# Reviewing a minibinder against bacterial citrate/2-methylcitrate synthase

The starting design was a 65-residue minibinder with three helices, set against a largely helical, hydrophobic surface of a bacterial citrate/2-methylcitrate synthase.

Target sequence: MHPRVVLVLRRQLAEKSTFLEVAYLLVHGTLPTKAEYDAWVHEITYHTFVHENVRGFMQGFRYDAHPMGMLMASVGALSTFYPDARNIADAENRHMQIVRMIAKMPTLGAWAFRHAQGKPYIYPDNELSYTENFLSMLFKM

Starting binder sequence: SEELFERLEELLEKVDLNDPDDVLIAIRATFFFDALQEPNLPEDIREFHEDMLEGFLDMFDARNS

The binder's first helix lay along target V5, L9, R10 and L13. Its second crossed the middle of the site, meeting target F19, L26, M105 and F134, while its third covered target P67, M68, L71 and F113.

Nothing here was made or assayed: all structures and binding effects are computed predictions. At each step, a script mutated the incumbent, the best design up to that point.

## 1. Position 26

When A to S at position 26 went into the binder, predicted affinity held. The alanine, in the second helix, had rested against target L26; serine only grazed it, and binder V23 lost touch with it too. A small polar side chain appeared tolerable here but added nothing, so the starting design remained the incumbent.

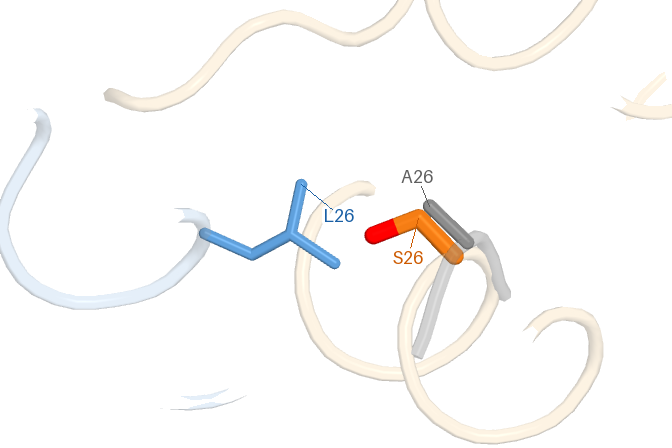
A to S at binder position 26 beside target L26, with the old side chain gray, the new one orange and the target blue. These views use one predicted model apiece and draw its polar contacts as dashes; only those that persist from model to model count as bonds in the text.

## 2. Positions 33 and 48

The predicted effect on affinity of F to S at position 33 with F to L at position 48 was detrimental. In the second helix, serine gave up the ring's contact with target L13. In the third, leucine still reached target P67 and F113. Lost hydrophobic cover at 33 was a plausible cause, though the smaller residue at 48 may have contributed. Neither was kept.

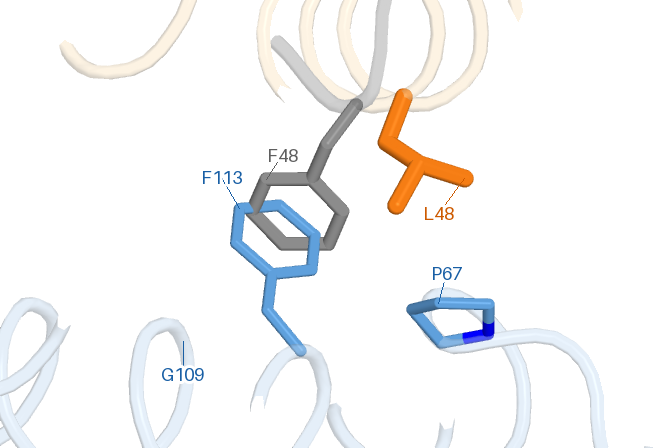
F to L at binder position 48, with target P67, G109 and F113.

## 3. Positions 15 and 57

The variant with V to L at position 15 and L to I at position 57 outperformed the incumbent in predicted binding. The longer loop residue at 15 just reached target M1 and L26, where valine had made no lasting contact. Position 57, in the third helix, stayed off the target, and binder A26 loosened from target L26. These contacts did little to explain the gain. Both mutations were carried forward.

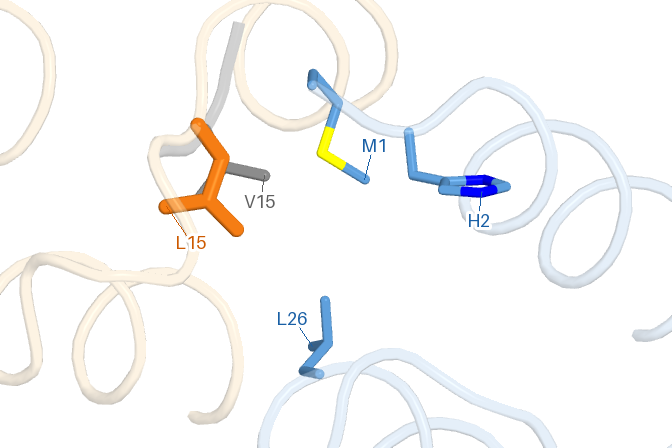
V to L at binder position 15, with target M1, H2 and L26.

## 4. Positions 5 and 20

For F to Q at position 5 with P to E at position 20, the computed result was tighter binding. Glutamine gave up the first helix's ring contact with target L9 and L13. Early in the second helix, a proline that had skimmed target I88 became a glutamate forming a salt bridge with target R94. Binder E13 also paired with target R10, while binder L8, L12 and L24 shed contacts. Charge pairing may have outweighed the lost packing, although neither mutation was tried alone. Both joined the incumbent.

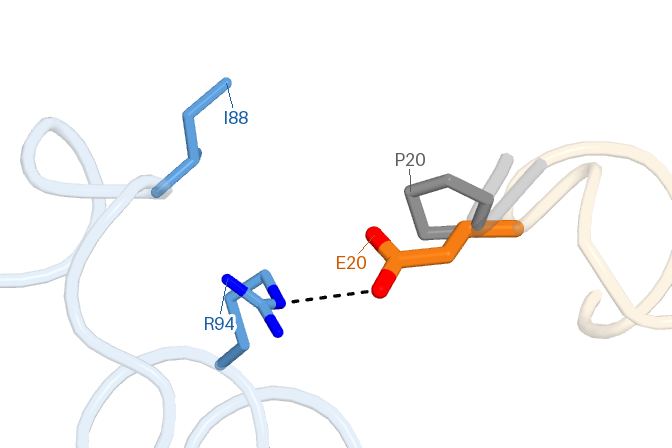
P to E at binder position 20, with target I88 and R94.

## 5. Positions 15 and 18

Swapping in L to I at position 15 and N to D at position 18 left a weaker predicted binder. Isoleucine brushed target M1 and L26 as leucine had, and neither residue at 18 engaged the target. The contacts offered no explanation; branching or added charge may have affected the loop itself. The pair was dropped.

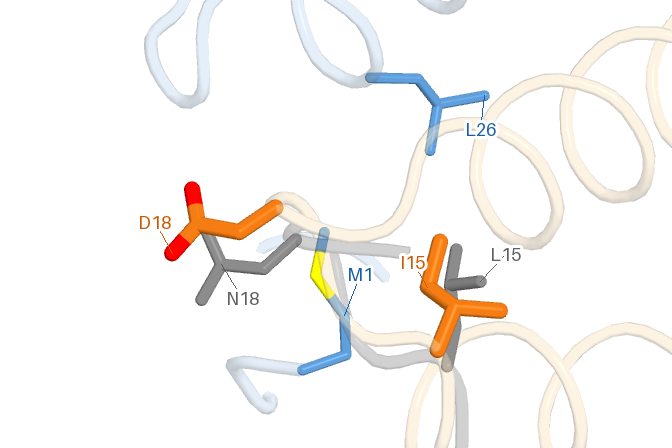
L to I at binder position 15 and N to D at 18, with target M1 and L26.

## 6. Positions 20 and 30

With E to P at position 20 and T to S at position 30, predicted affinity fell sharply. Proline touched target R94 but could not pair with its charge. Serine, midway along the second helix, kept target F19 and gained a backbone hydrogen bond with target Q12, but lost target V22, probably for want of threonine's methyl group. The bridge from binder E13 to target R10 also vanished. Either mutation could have been costly, and both were discarded.

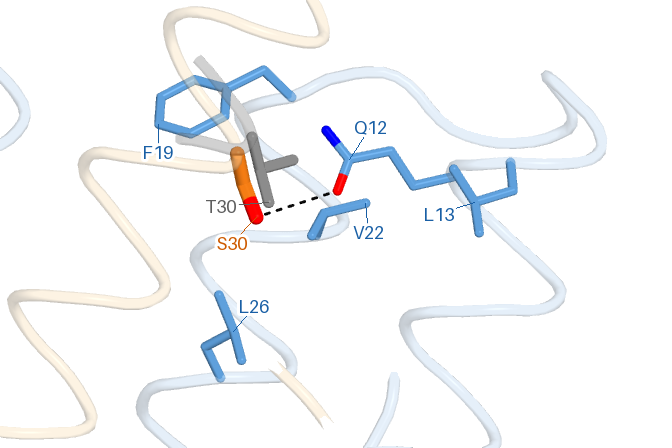
T to S at binder position 30, with target Q12, L13, F19, V22 and L26.

## 7. Positions 12 and 27

The expected effect of L to R at position 12 with I to M at position 27 was strongly detrimental. Arginine, in the first helix, still lay against target L9 and added hydrogen bonds to its backbone and to target Q12. Methionine, in the second, kept target F19 and I102 but traded target L26 for A23. The new bonds evidently did not offset a charge in oily surroundings, a poorer fit at 27, or both. The incumbent stayed.

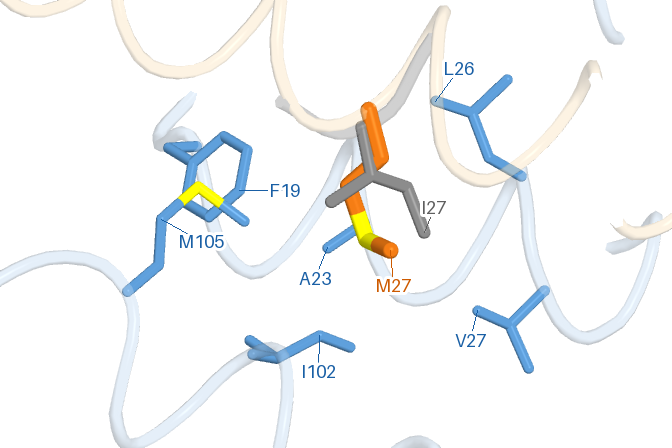
I to M at binder position 27, with target F19, A23, L26, V27, I102 and M105.

## 8. Positions 13 and 15

The variant carrying E to D at position 13 and L to I at position 15 underperformed the incumbent in modelled binding. The shorter acid in the first helix kept its bridge to target R10 but no longer packed against that residue. Isoleucine lost the faint contact with target M1. Farther away, binder E20 parted from target R94, a loss that may have outweighed scattered gains in packing. Neither mutation was retained.

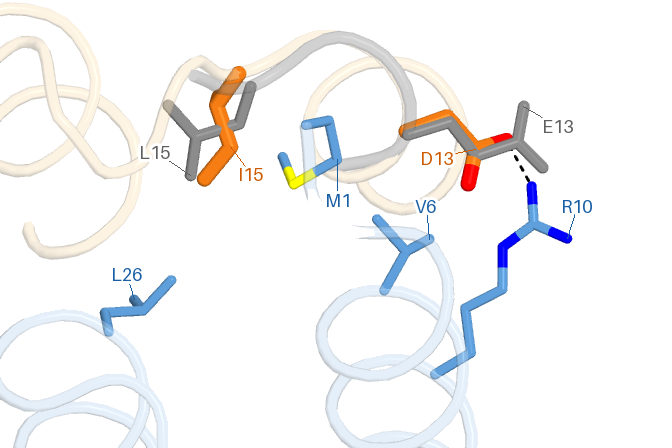
E to D at binder position 13 and L to I at 15, with target M1, V6, R10 and L26.

## 9. Positions 15 and 27

Computed binding for L to P at position 15 with I to L at position 27 was much weaker. Proline left target M1 and L26 and merely skimmed target H2. Leucine kept target L26 and I102 but exchanged target F19 for A23. Binder E9 replaced E13 in the bridge to target R10. A constrained loop or the altered branching at 27 could have been responsible. Both were set aside.

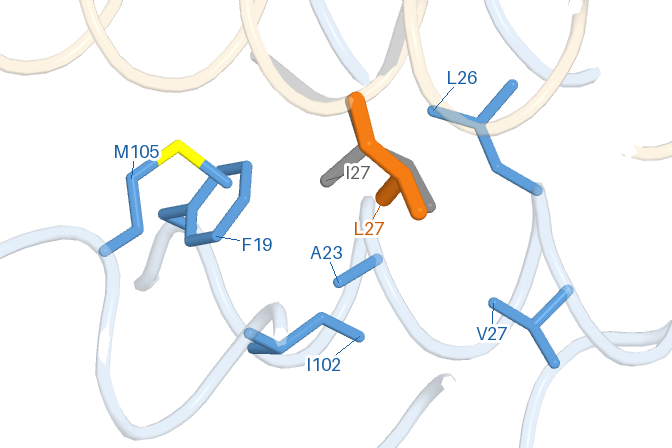
I to L at binder position 27, with target F19, A23, L26, V27, I102 and M105.

## 10. Positions 38 and 52

Introducing E to I at position 38 and M to Y at position 52 produced a far weaker predicted binder. Isoleucine, in the second loop, added target F134 to an existing contact with target L135. Tyrosine, in the third helix, kept target M68 and L71 but lost P67, and binder E13 released target R10. A rigid ring may have fitted less well than flexible methionine, though the loop change was not cleared. The incumbent stood.

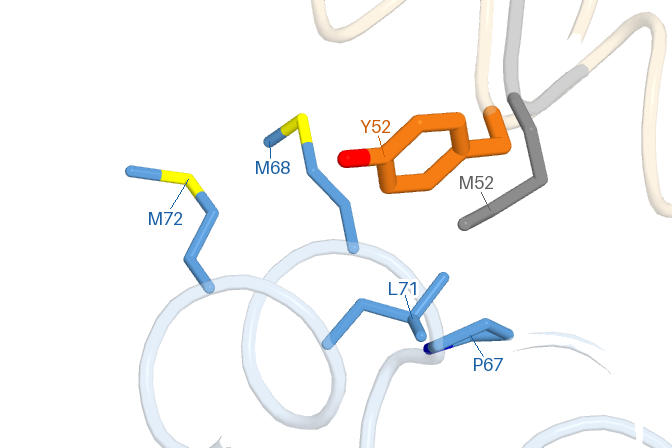
M to Y at binder position 52, with target P67, M68, L71 and M72.

## 11. Positions 27 and 31

When I to L at position 27 and F to E at position 31 went in together, predicted affinity dropped steeply, and the binder could not be placed reliably. Binder I27 had covered target F19, L26 and I102, and binder F31 had nestled among target F19, M105, P106, Y130 and F134. Burying an acid there would be costly, but the leucine had also featured in step 9's decline. Both were rejected.

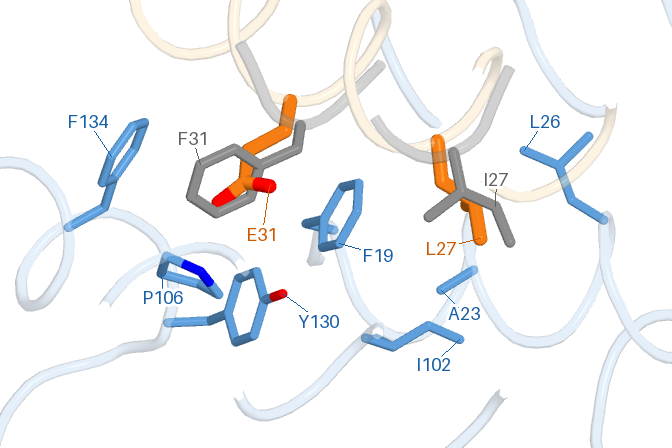
F to E at binder position 31 and I to L at 27, with target F19, A23, L26, I102, P106, Y130 and F134.

## 12. Positions 34 and 45

The modelled effect on affinity of D to S at position 34 with I to V at position 45 was unfavorable. Serine, in the second helix, scarcely reached target F19, which aspartate had lain against. Valine, in the third, kept target F113 and F139 but lost L138, which binder H49 picked up. Both mutations shortened a contacting side chain, so blame could not be assigned from this step. Neither was kept.

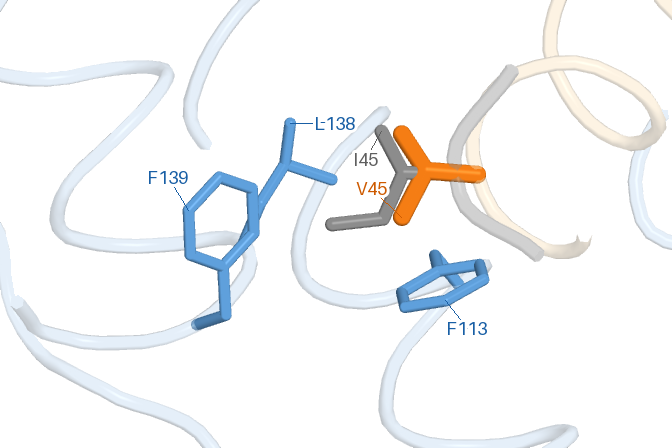
I to V at binder position 45, with target F113, L138 and F139.

## 13. Positions 15 and 49

The variant with L to V at position 15 and H to L at position 49 matched the incumbent in predicted binding. Valine retained only a light touch on target M1, while leucine, in the third helix, met target F134 as histidine had. Unless the effects cancelled, neither original side chain was essential, which cautioned against crediting step 3 to binder L15 alone. The incumbent was unchanged.

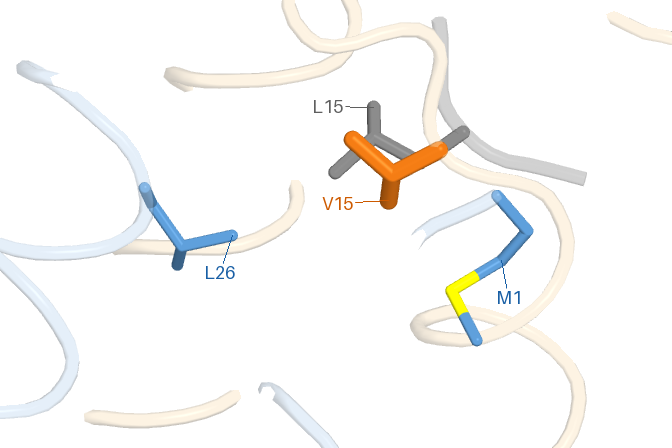
L to V at binder position 15, with target M1 and L26.

## 14. Positions 26 and 48

For A to L at position 26 with F to L at position 48, computed binding was far weaker, and no trustworthy arrangement of the complex emerged. Binder A26 had just touched target L26, and binder F48 had covered target P67, G109 and F113. Since leucine at 48 had preserved docking in step 2, crowding at 26 was the likelier culprit. Both were dropped.

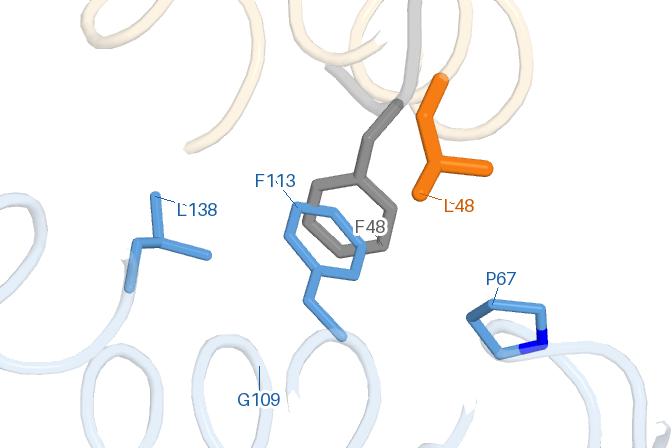
F to L at binder position 48, with target P67, G109, F113 and L138.

## 15. Positions 45 and 56

Swapping in I to Y at position 45 and F to I at position 56, both in the third helix, gave a much weaker predicted binder. Tyrosine kept the contacts with target F113, L138 and F139. Isoleucine held only target M68, losing L71 and M72. The missing ring at 56 was the more visible defect, although tyrosine's bulk might also have hurt. The pair was discarded.

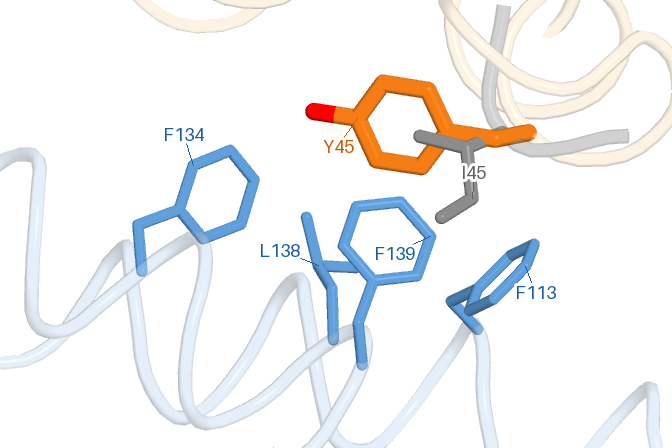
I to Y at binder position 45, with target F113, F134, L138 and F139.

## 16. Position 32

With F to V at position 32, predicted affinity fell heavily. The ring had extended from the second helix to target L71, whereas valine made no steady contact. Small gains at binder I27 and F48 did not compensate. This lone mutation showed that the phenylalanine mattered in the model, perhaps also by supporting the binder's own fold. It stayed.

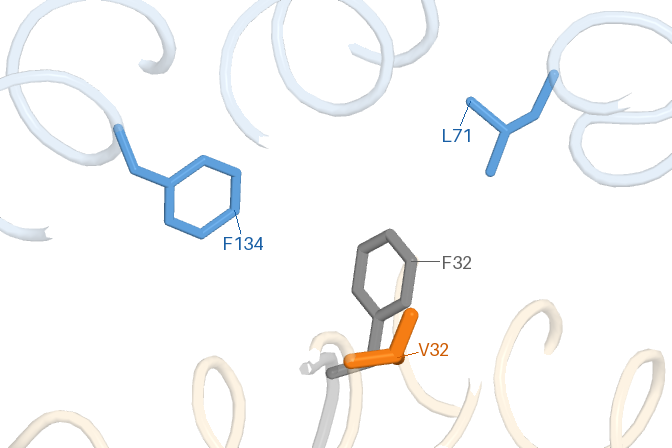
F to V at binder position 32, with target L71 and F134.

## 17. Position 24

The predicted effect on affinity of L to E at position 24 was beneficial. Leucine, in the second helix, had made no consistent target contact; glutamate lay against target M101. Binder I27 also reached that methionine, and binder L8 and L12 regained target L9 and V5, respectively, though binder E13 lost target R10. Glutamate formed no salt bridge, so its carbon chain may have supplied packing while its charge faced solvent. It was carried forward.

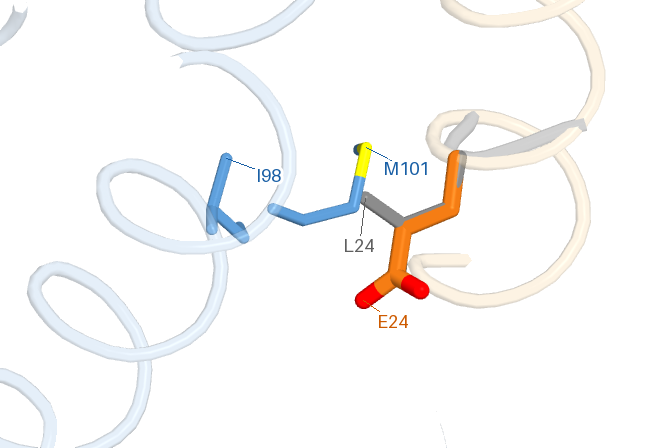
L to E at binder position 24, with target I98 and M101.

## 18. Positions 45 and 59

The variant with I to V at position 45 and M to Q at position 59 paralleled the incumbent in modelled binding. Valine again lost target L138. Glutamine, late in the third helix, kept target M68 but lost M72. These peripheral contacts seemed dispensable, which pointed to serine at 34 as the likelier liability in step 12. The incumbent remained.

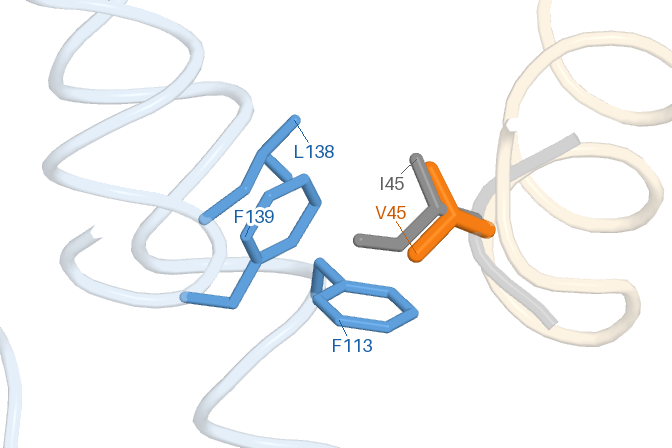
I to V at binder position 45, with target F113, L138 and F139.

## 19. Positions 31 and 49

Computed binding for F to M at position 31 with H to Y at position 49 was much weaker. Methionine kept target F19, M105 and P106 but lost the aromatic Y130 and F134. Tyrosine retained target F134 and L138 and added a hydrogen bond to the backbone of target G109. An underfilled pocket at 31 would fit this result and step 11, though crowding at 49 remained possible. Neither was adopted.

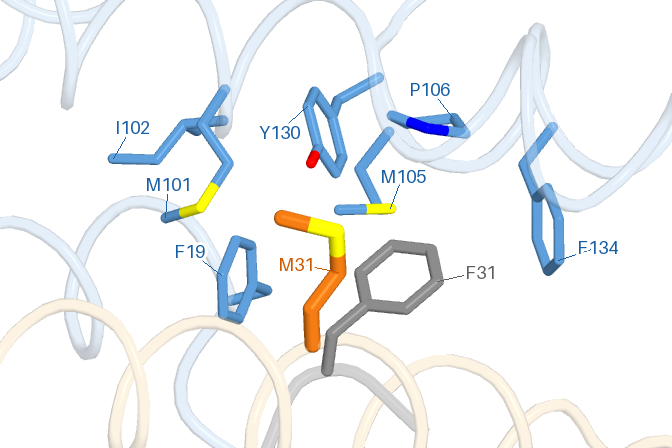
F to M at binder position 31, with target F19, M101, I102, M105, P106, Y130 and F134.

## The best design and what this target wants

The design from step 17 was best overall, with far better predicted binding than the start and a confidently modelled interface. It carried F to Q at position 5, V to L at 15, P to E at 20, L to E at 24 and L to I at 57.

Final binder sequence: SEELQERLEELLEKLDLNDEDDVEIAIRATFFFDALQEPNLPEDIREFHEDMLEGFIDMFDARNS

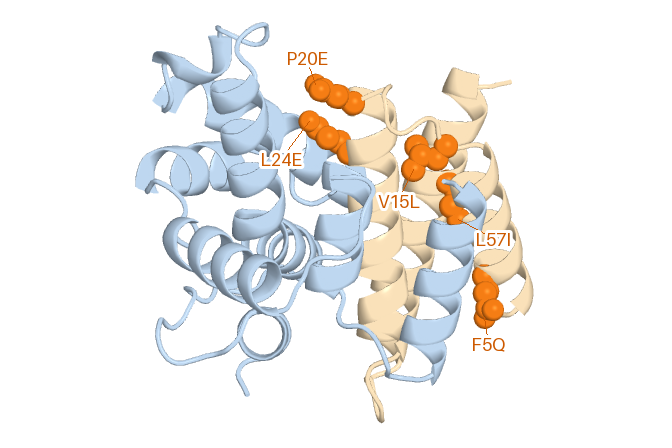
The whole final complex, with the target pale blue, the binder pale orange and side chains that differ from the start as orange spheres.

The predictions favored a hydrophobic center on the binder's second and third helices. The clearest case was binder F32 against target L71. Paired mutations also supported keeping binder F31 in the pocket lined by target F19, Y130 and F134, branched I27 and T30 beside target F19, and M52 and F56 over target M68 and L71.

Around that center, they favored glutamate at binder position 24 and, less certainly, at 20, facing target R94. Binder positions 45, 49 and 59 appeared to accept modest substitutions, and position 26 accepted serine as well as alanine.

The changes to avoid, on these predictions, were shrinking the central aromatics, placing charge at binder position 12 or 31, and adding bulk at 26, though only the change at 32 was isolated. New hydrogen bonds never rescued a variant that had disturbed the hydrophobic packing.